A leucine sits exposed on a helix otherwise studded with acidic side chains, at the heart of the site addressed here. The target is a response regulator from Rhodobacterales, possibly just one domain of it, and the binder is a helical minibinder of 93 residues. All structures and outcomes here are predictions of interface quality, with no experiment behind them.

Target sequence: MKDRAVLCLDDEVLVAIDMADMLSENGFSDVSTAFTLRSAAELLERKEIGLAILDVNLGHGETSFEIARRVEEAGGTVVFASGYGAAQLPEEFRGNTILSKPIHERALTAALDRLE

Starting binder: KLFKFLKKLRNSSKDKDFRFFLKDFERIFRRFLRRLRRGRIGGEDGLSPEDLLEAVRRHVRRFSKFLRERFGIDPDGEFAREFYEEFRELIRR

A model of the two together, with the target as the first chain:
């Protein structure tokens, strides 16, 4: 898992950077950030993503669920991040891990350990 | 300076969830500062200095709104301006 490419998608630049840095410090060697649906989609065209950490709400009524579907269809694993309030996932993602933002490092590592 | 203010704000409440959220907010900015000081933003991510300042401003605004709605706490607006100006000077370098 840690050699697989990781995507951190969040419209809040600082949050995406924080998540990417946490992952790199925890041994993930190929971590990419994206701040919009378009840039995330472009990345998926170029790179096979094995793990995606996706903010549920990307602003302007946009959600990350389409990116999540594409990652899972390609065999990758999706973890969702919810904003400071709670978020409800569609039924198709009911079994997916969801973490509350701001994501605590221990919460991230615990979630990732469960996925291994 | 900024982190002194966040520490003061954190110590003004014994609510464990409030204190944890402030600590995570501080971590996010420390990591952003580290990348900024090393020149790893802008060129690597394609963000202009103006984009970085707006990202900081937006994040502070969203976090302030969250604190108000969740805990009934309204961070000092003067702090937000001083915080923004500190990042503005760093980003211009």
């Amino acid at each position: 898992m840690k050699d697989r490419a990781v995507l951190c998608l969040d419209d809040e630049v600082l949050v995406a950077i924080d998540m990417a840095d946490m992952l790199s410090e925890n041994g993930f060697s190929d971590v990419s950030t994206a701040f919009t649906l378009r840039s995330a989609a472009e990345l998926l065209e170029r790179k096979e993503i094995g793990l995606a950490i996706l903010d549920v709400n990307l602003g302007h009524g946009e959600t990350s669920f389409e990116i999540a579907r594409r990652v899972e269809e390609a065999g990758g694993t999706v973890v969702f991040a919810s904003g400071y309030g709670a978020a409800q996932l569609p039924e198709e993602f009911r079994g997916n891990t969801i973490l509350s933002k701001p994501i605590h490092e221990r919460a991230l590592t615990a979630a990732l350990d469960r996925l291994e | 300076k900024l982190f002194k203010f966040l520490k003061k704000l954190r110590n003004s409440s014994k609510d464990k969830d409030f204190r944890f959220f402030l600590k995570d907010f501080e971590r996010i900015f420390r990591r952003f500062l580290r990348r900024l000081r090393r020149g790893r933003i802008g060129g690597e991510d394609g963000l202009s200095p103006e984009d970085l300042l707006e990202a900081v401003r937006r994040h502070v605004r969203r976090f302030s709104k969250f604190l108000r709605e969740r805990f009934g706490i309204d961070p000092d607006g003067e702090f937000a301006r001083e915080f923004y100006e500190e990042f503005r000077e760093l980003i211009r370098r």

The leucine is target L14. Its helix also carries nonpolar V13, V15, I17 and M22 and acidic D18, D21 and E25, while nearby target loops supply D11, E12, F35 and P102 to H104. The binder meets this surface with helix 2, helix 3 and the loop between them. Each step changes the parent sequence, meaning the best design so far, and is judged against it.

Step 1 combines R35K in helix 2 with R62I in helix 3. Binder R35 lies against target I17 and forms a salt bridge with D21, while binder R62 pairs with target E12. By the score, the variant is far inferior, and it cannot be placed reliably on the target. Isoleucine cannot make a salt bridge and lysine has less reach than arginine, so weakened charge pairing is a plausible cause, though either change could be responsible.

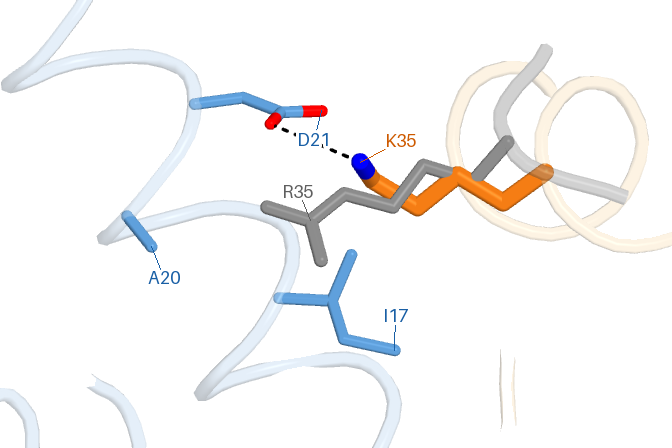
R35K is shown with target I17, A20 and D21, with the old side chain in gray, the new one in orange and target residues in blue. In every panel, a dashed line is a polar contact in that particular model; the text goes by what most predictions agree on, which may be fewer bonds.

Step 2 makes the single change D24N, at a helix 2 aspartate that rests on target H104. The result is about level with the parent sequence, which is retained. The asparagine only grazes target I103 and H104, and the negative charge it replaces appears to contribute little.

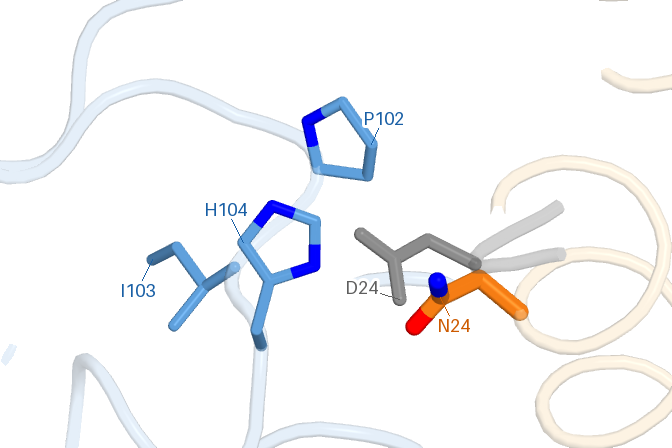
D24N is shown beside target P102, I103 and H104.

In step 3, D24A shortens that same neighbor of target H104, and F66I replaces a helix 3 ring that leans on target Y84. The score hardly moves, and neither change is kept. Binder A24 now meets target P102, and binder I66 has no lasting partner. Elsewhere, binder R70 settles against target Y84, and binder R62 comes near the like charge of target K101. The phenylalanine seems dispensable, perhaps because R70 covers for it.

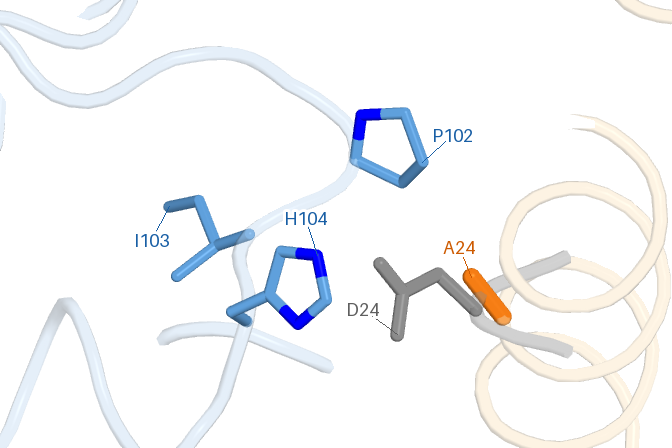
D24A is shown with target P102, I103 and H104.

Step 4 pairs F29P with F63I. Binder F29 touches target L14 from helix 2, whereas F63 in helix 3 makes no sustained contact. The variant is on a par with the parent sequence and is set aside. The proline just brushes target L14. Since proline usually strains a helix, this tolerance is surprising, and the contacts do not explain it.

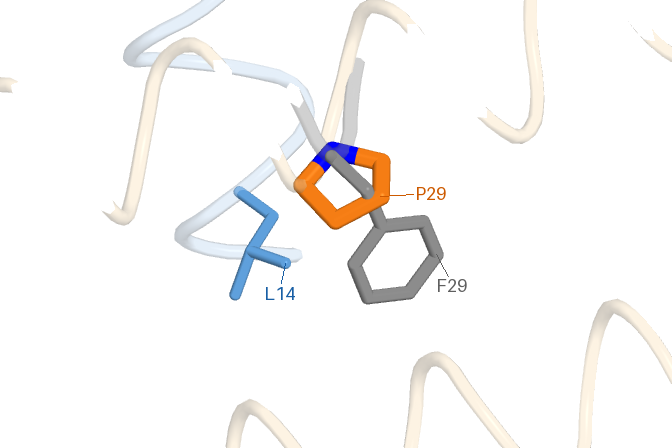
F29P is shown next to target L14.

Step 5 brings in R27K and A55Y. From helix 2, binder R27 forms a salt bridge with target D18 and a hydrogen bond to the backbone of target I103; from helix 3, binder A55 sits against target V13. The pair proves far inferior by the score, with no dependable bound arrangement. Lysine may fail to span both partners as arginine's broad guanidinium group does, or tyrosine may be too large for the alanine's space.

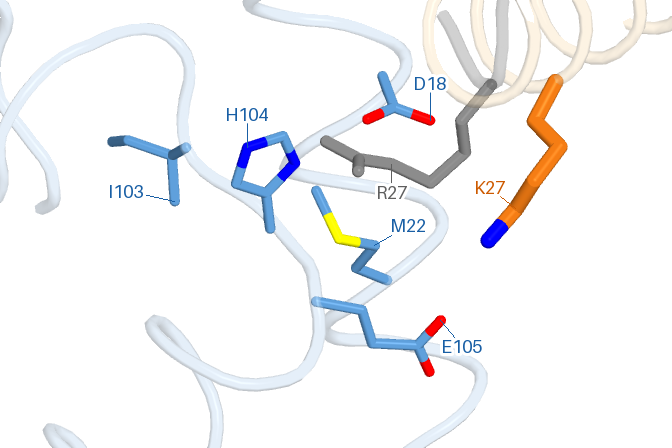
R27K is shown among target D18, M22, I103, H104 and E105.

Step 6 alters helix 3 with V56S and R70Y, where the valine lightly touches target L14 and the arginine skims target Y84. The score marks this variant as greatly inferior, and its position on the target is uncertain. Such faint contacts hardly account for the loss. One possibility is that serine, small and polar, disturbs the binder's own packing.

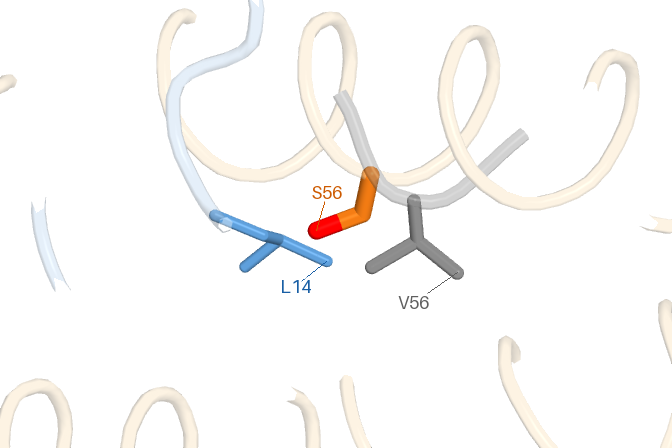
V56S is shown near target L14.

Step 7 tries K8R with F32Y. Binder K8, in helix 1, has no regular target partner, while F32 in helix 2 lies across target L14 and I17. The design is inferior by a wide margin in the score and yields no trustworthy complex. Pushing a hydroxyl into that nonpolar patch is the likelier problem, although F32Y is not tested alone.

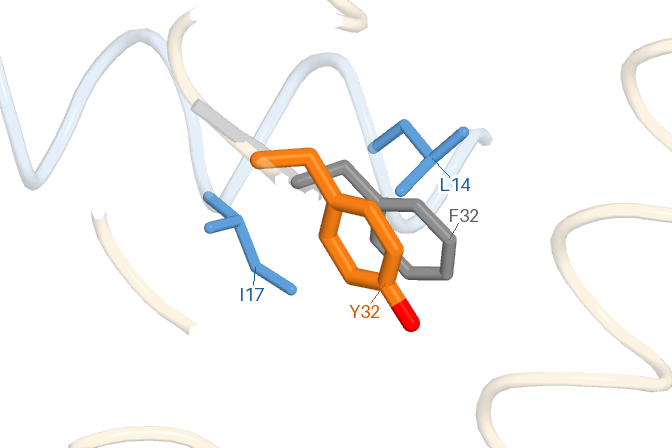
F32Y is shown with target L14 and I17.

Step 8 consists of V56A alone, trimming the binder valine at the fringe of target L14. It is inferior by the score, and no clear docking emerges. The valine therefore matters despite its marginal contact. Alanine and serine both remove nonpolar bulk, which suggests that V56 supports the binder's helices just behind the interface.

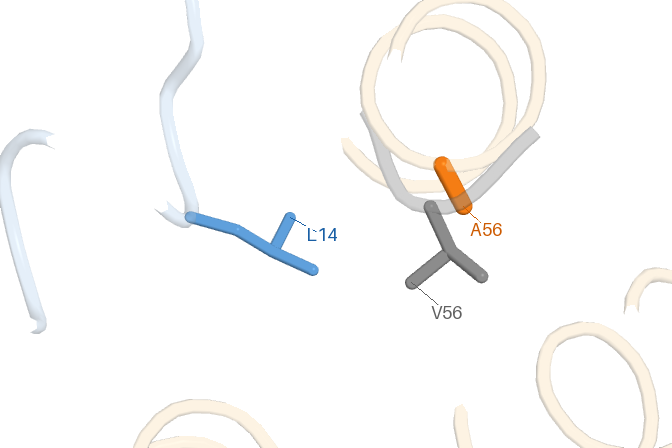
V56A is shown beside target L14.

Step 9 joins D24I and R31H in helix 2. Binder D24 contacts target H104. Binder R31 stretches over target D18, D21 and M22, making salt bridges to D18 and E25 and a hydrogen bond to the D18 backbone. This variant is superior by the score and becomes the parent sequence. Binder I24 rests on target P102, while binder H31 hydrogen bonds to target D18 and E25 and also lies against D21. Isoleucine plausibly suits the nonpolar proline ring, and histidine may satisfy the acids with a less flexible side chain. The gain cannot be assigned to either alone.

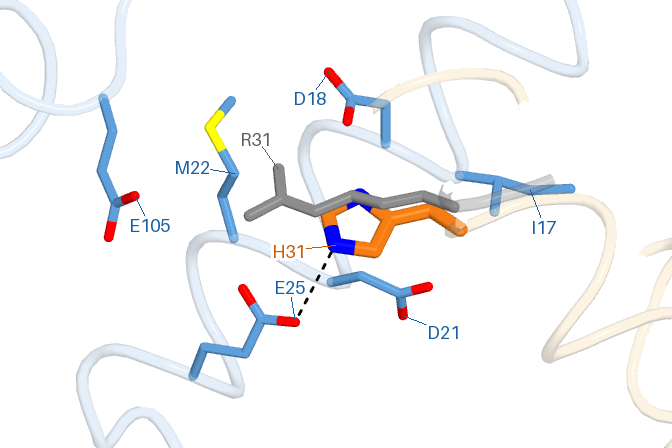
R31H is shown with target I17, D18, D21, M22, E25 and E105.

Step 10 applies I24M and R34K, both in helix 2. The isoleucine touches target P102, and the arginine bridges target D21 and E25. By the score there is little to choose between variant and parent sequence, so the latter stays. Methionine reaches target P102 and H104, and lysine keeps only the E25 salt bridge. Both changes may be mild, or a small gain may offset a small loss.

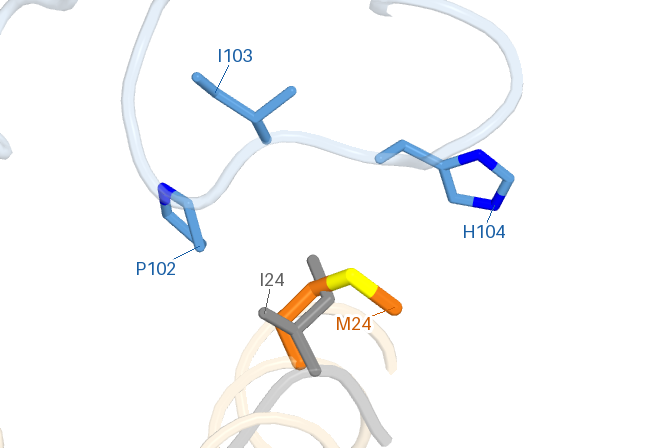
I24M is shown alongside target P102, I103 and H104.

Step 11 is K23R, at a helix 2 lysine with no persistent target contact. The outcome is far inferior by the score, and the binder finds no reliable placement. The change preserves charge and removes no steady interaction, so the contacts offer no explanation.

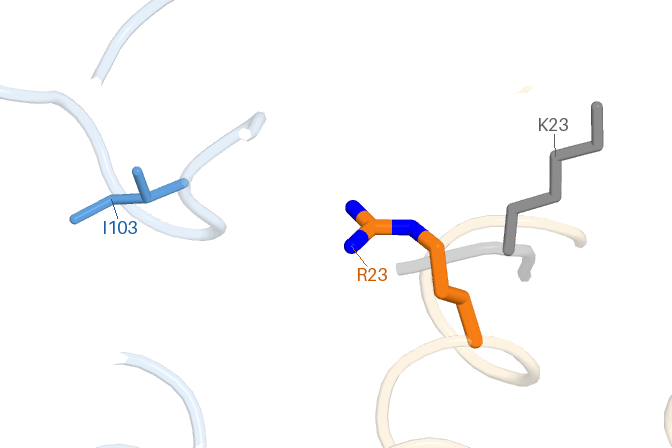
K23R is shown near target I103, with the variant laid onto the pose of the parent sequence.

Step 12 introduces R27G and F29Y. In the parent sequence, binder R27 links target D18 to the I103 backbone and also lies along M22, and binder F29 meets target L14. The score rates the result as much inferior, with the complex left unresolved. Glycine removes all of the arginine's side-chain interactions and tends to loosen a helix. Because position 29 tolerates proline in step 4, R27G is the stronger suspect, though tyrosine's hydroxyl could carry its own cost.

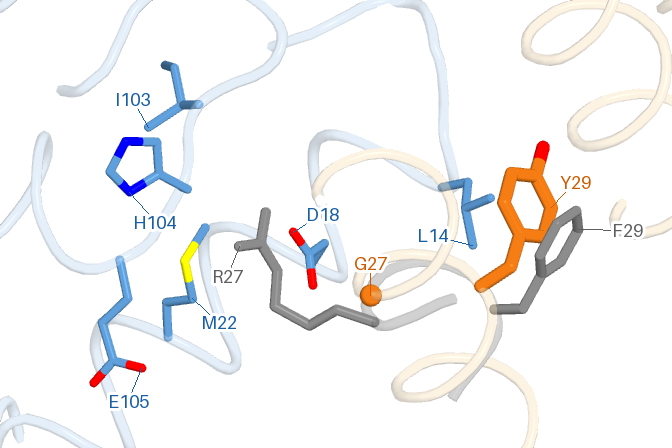
R27G and F29Y are shown with target L14, D18, M22, I103, H104 and E105.

Step 13 exchanges two helix 2 isoleucines through I24L and I28R. The first sits on target P102, and the second against target L14 and D18. This combination is far inferior by the score and gives no convincing bound model. Position 24 accepts varied side chains in earlier steps, so the likelier cause is a long, charged arginine crowded against target L14.

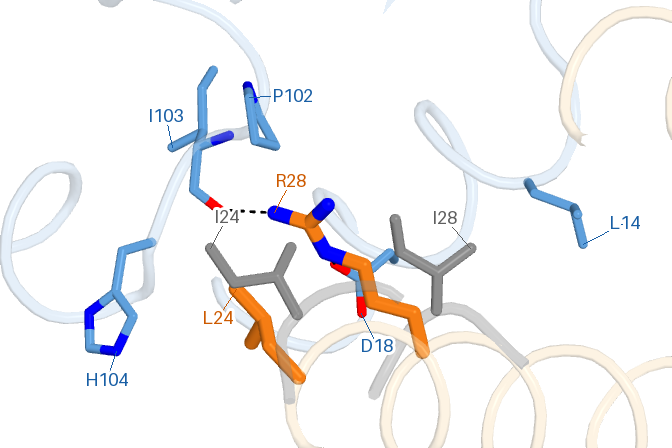
I28R and I24L are shown with target L14, D18, P102, I103 and H104.

Step 14 makes G77P in helix 4, at a glycine with no stable contact to the target. The score finds it superior, and it is carried into the parent sequence. The proline does not engage the target either, so the benefit is presumably indirect, perhaps a stiffer backbone that steadies the binder's fold.

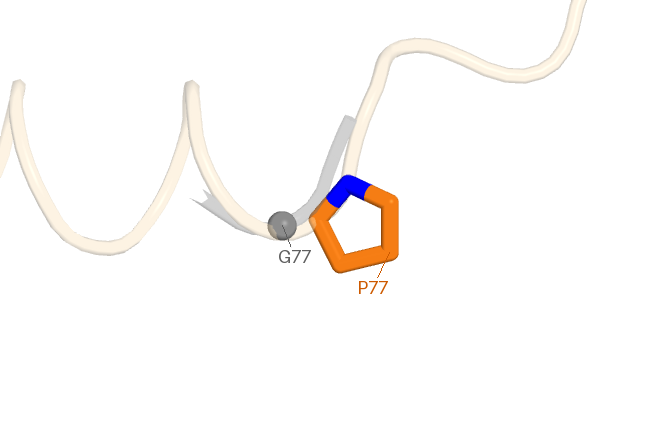
G77P is shown, with no target residue close enough to be drawn.

Step 15 couples G43S with H59F. Binder G43, in the loop, glances off target F35, and H59 in helix 3 rests on target L14. The variant comes out superior by the score, and both changes join the parent sequence. Binder F59 covers target V15 as well as L14, while binder S43 has no regular partner. Binder R58 also gains a salt bridge to target E12, and binder D45 loses its contact with target F35. A nonpolar ring probably matches this patch better than histidine does, but the loop change may contribute too.

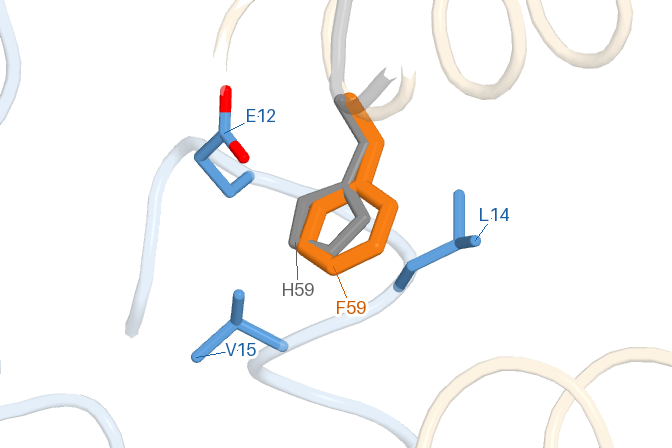
H59F is shown with target E12, L14 and V15.

Step 16 combines I28E and R35K. Binder I28 contacts target L14 and D18, and binder R35 lies on target I17 while pairing with D21. Far inferior by the score, the variant has no well-defined docking and is dropped. Glutamate would put a negative charge beside both a leucine and an aspartate, an unfavorable setting. However, R35K also features in the loss at step 1, so it may share the blame.

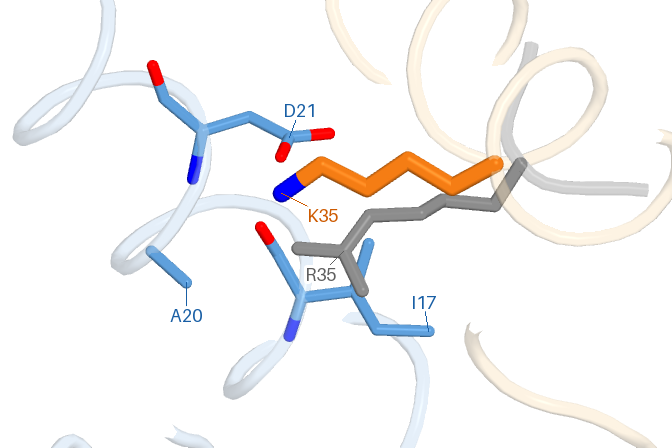
R35K is shown with target I17, A20 and D21, with the variant laid onto the pose of the parent sequence.

The best design overall is the one from step 15, carrying D24I, R31H, G43S, H59F and G77P. It is far superior to the start by the score, and its interface is predicted with confidence.

Final binder: KLFKFLKKLRNSSKDKDFRFFLKIFERIFRHFLRRLRRGRIGSEDGLSPEDLLEAVRRFVRRFSKFLRERFGIDPDPEFAREFYEEFRELIRR

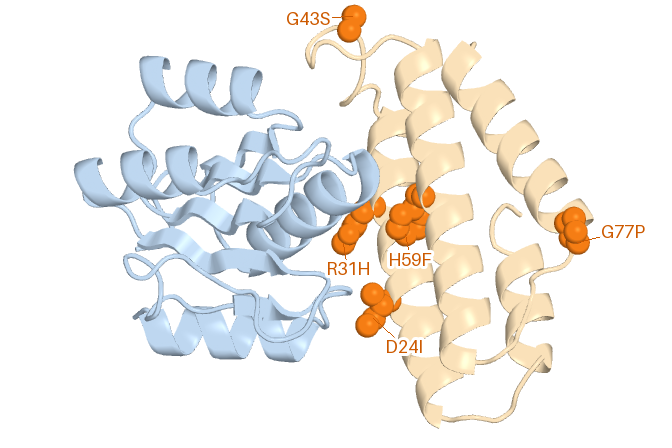
The whole final complex is shown with the target in pale blue, the binder in pale orange and the side chains that differ from the start as orange spheres.

For this target, the predictions favor a nonpolar cover over L14 and its neighbors V13, V15 and I17. Binder I28, F32 and F59 form its center, with I41, L47 and A55 around it and F29 apparently less essential. At target P102 and H104, the best model places nonpolar binder F20, F21 and I24, although position 24 is fairly permissive.

Around that cover, the predictions favor positive charges and hydrogen bond donors facing the target's acids. Binder R27 ties target D18 to the I103 backbone, and binder H31 bonds to target D18 and E25. Binder R34 and R35 serve the target's D21 and E25 patch, and binder R58 and R62 its D11 and E12 loop. Behind the interface, valine at binder position 56 and proline at 77 are preferred, each supported by a single change.

On the binder, the predictions argue against shrinking V56 and, for unexplained reasons, against K23R. With less certainty, since the evidence comes from paired changes, they also advise against a charge at 28, a hydroxyl on the ring at 32, a bulky side chain at 55, and giving up the arginines at 27, 35 and 62.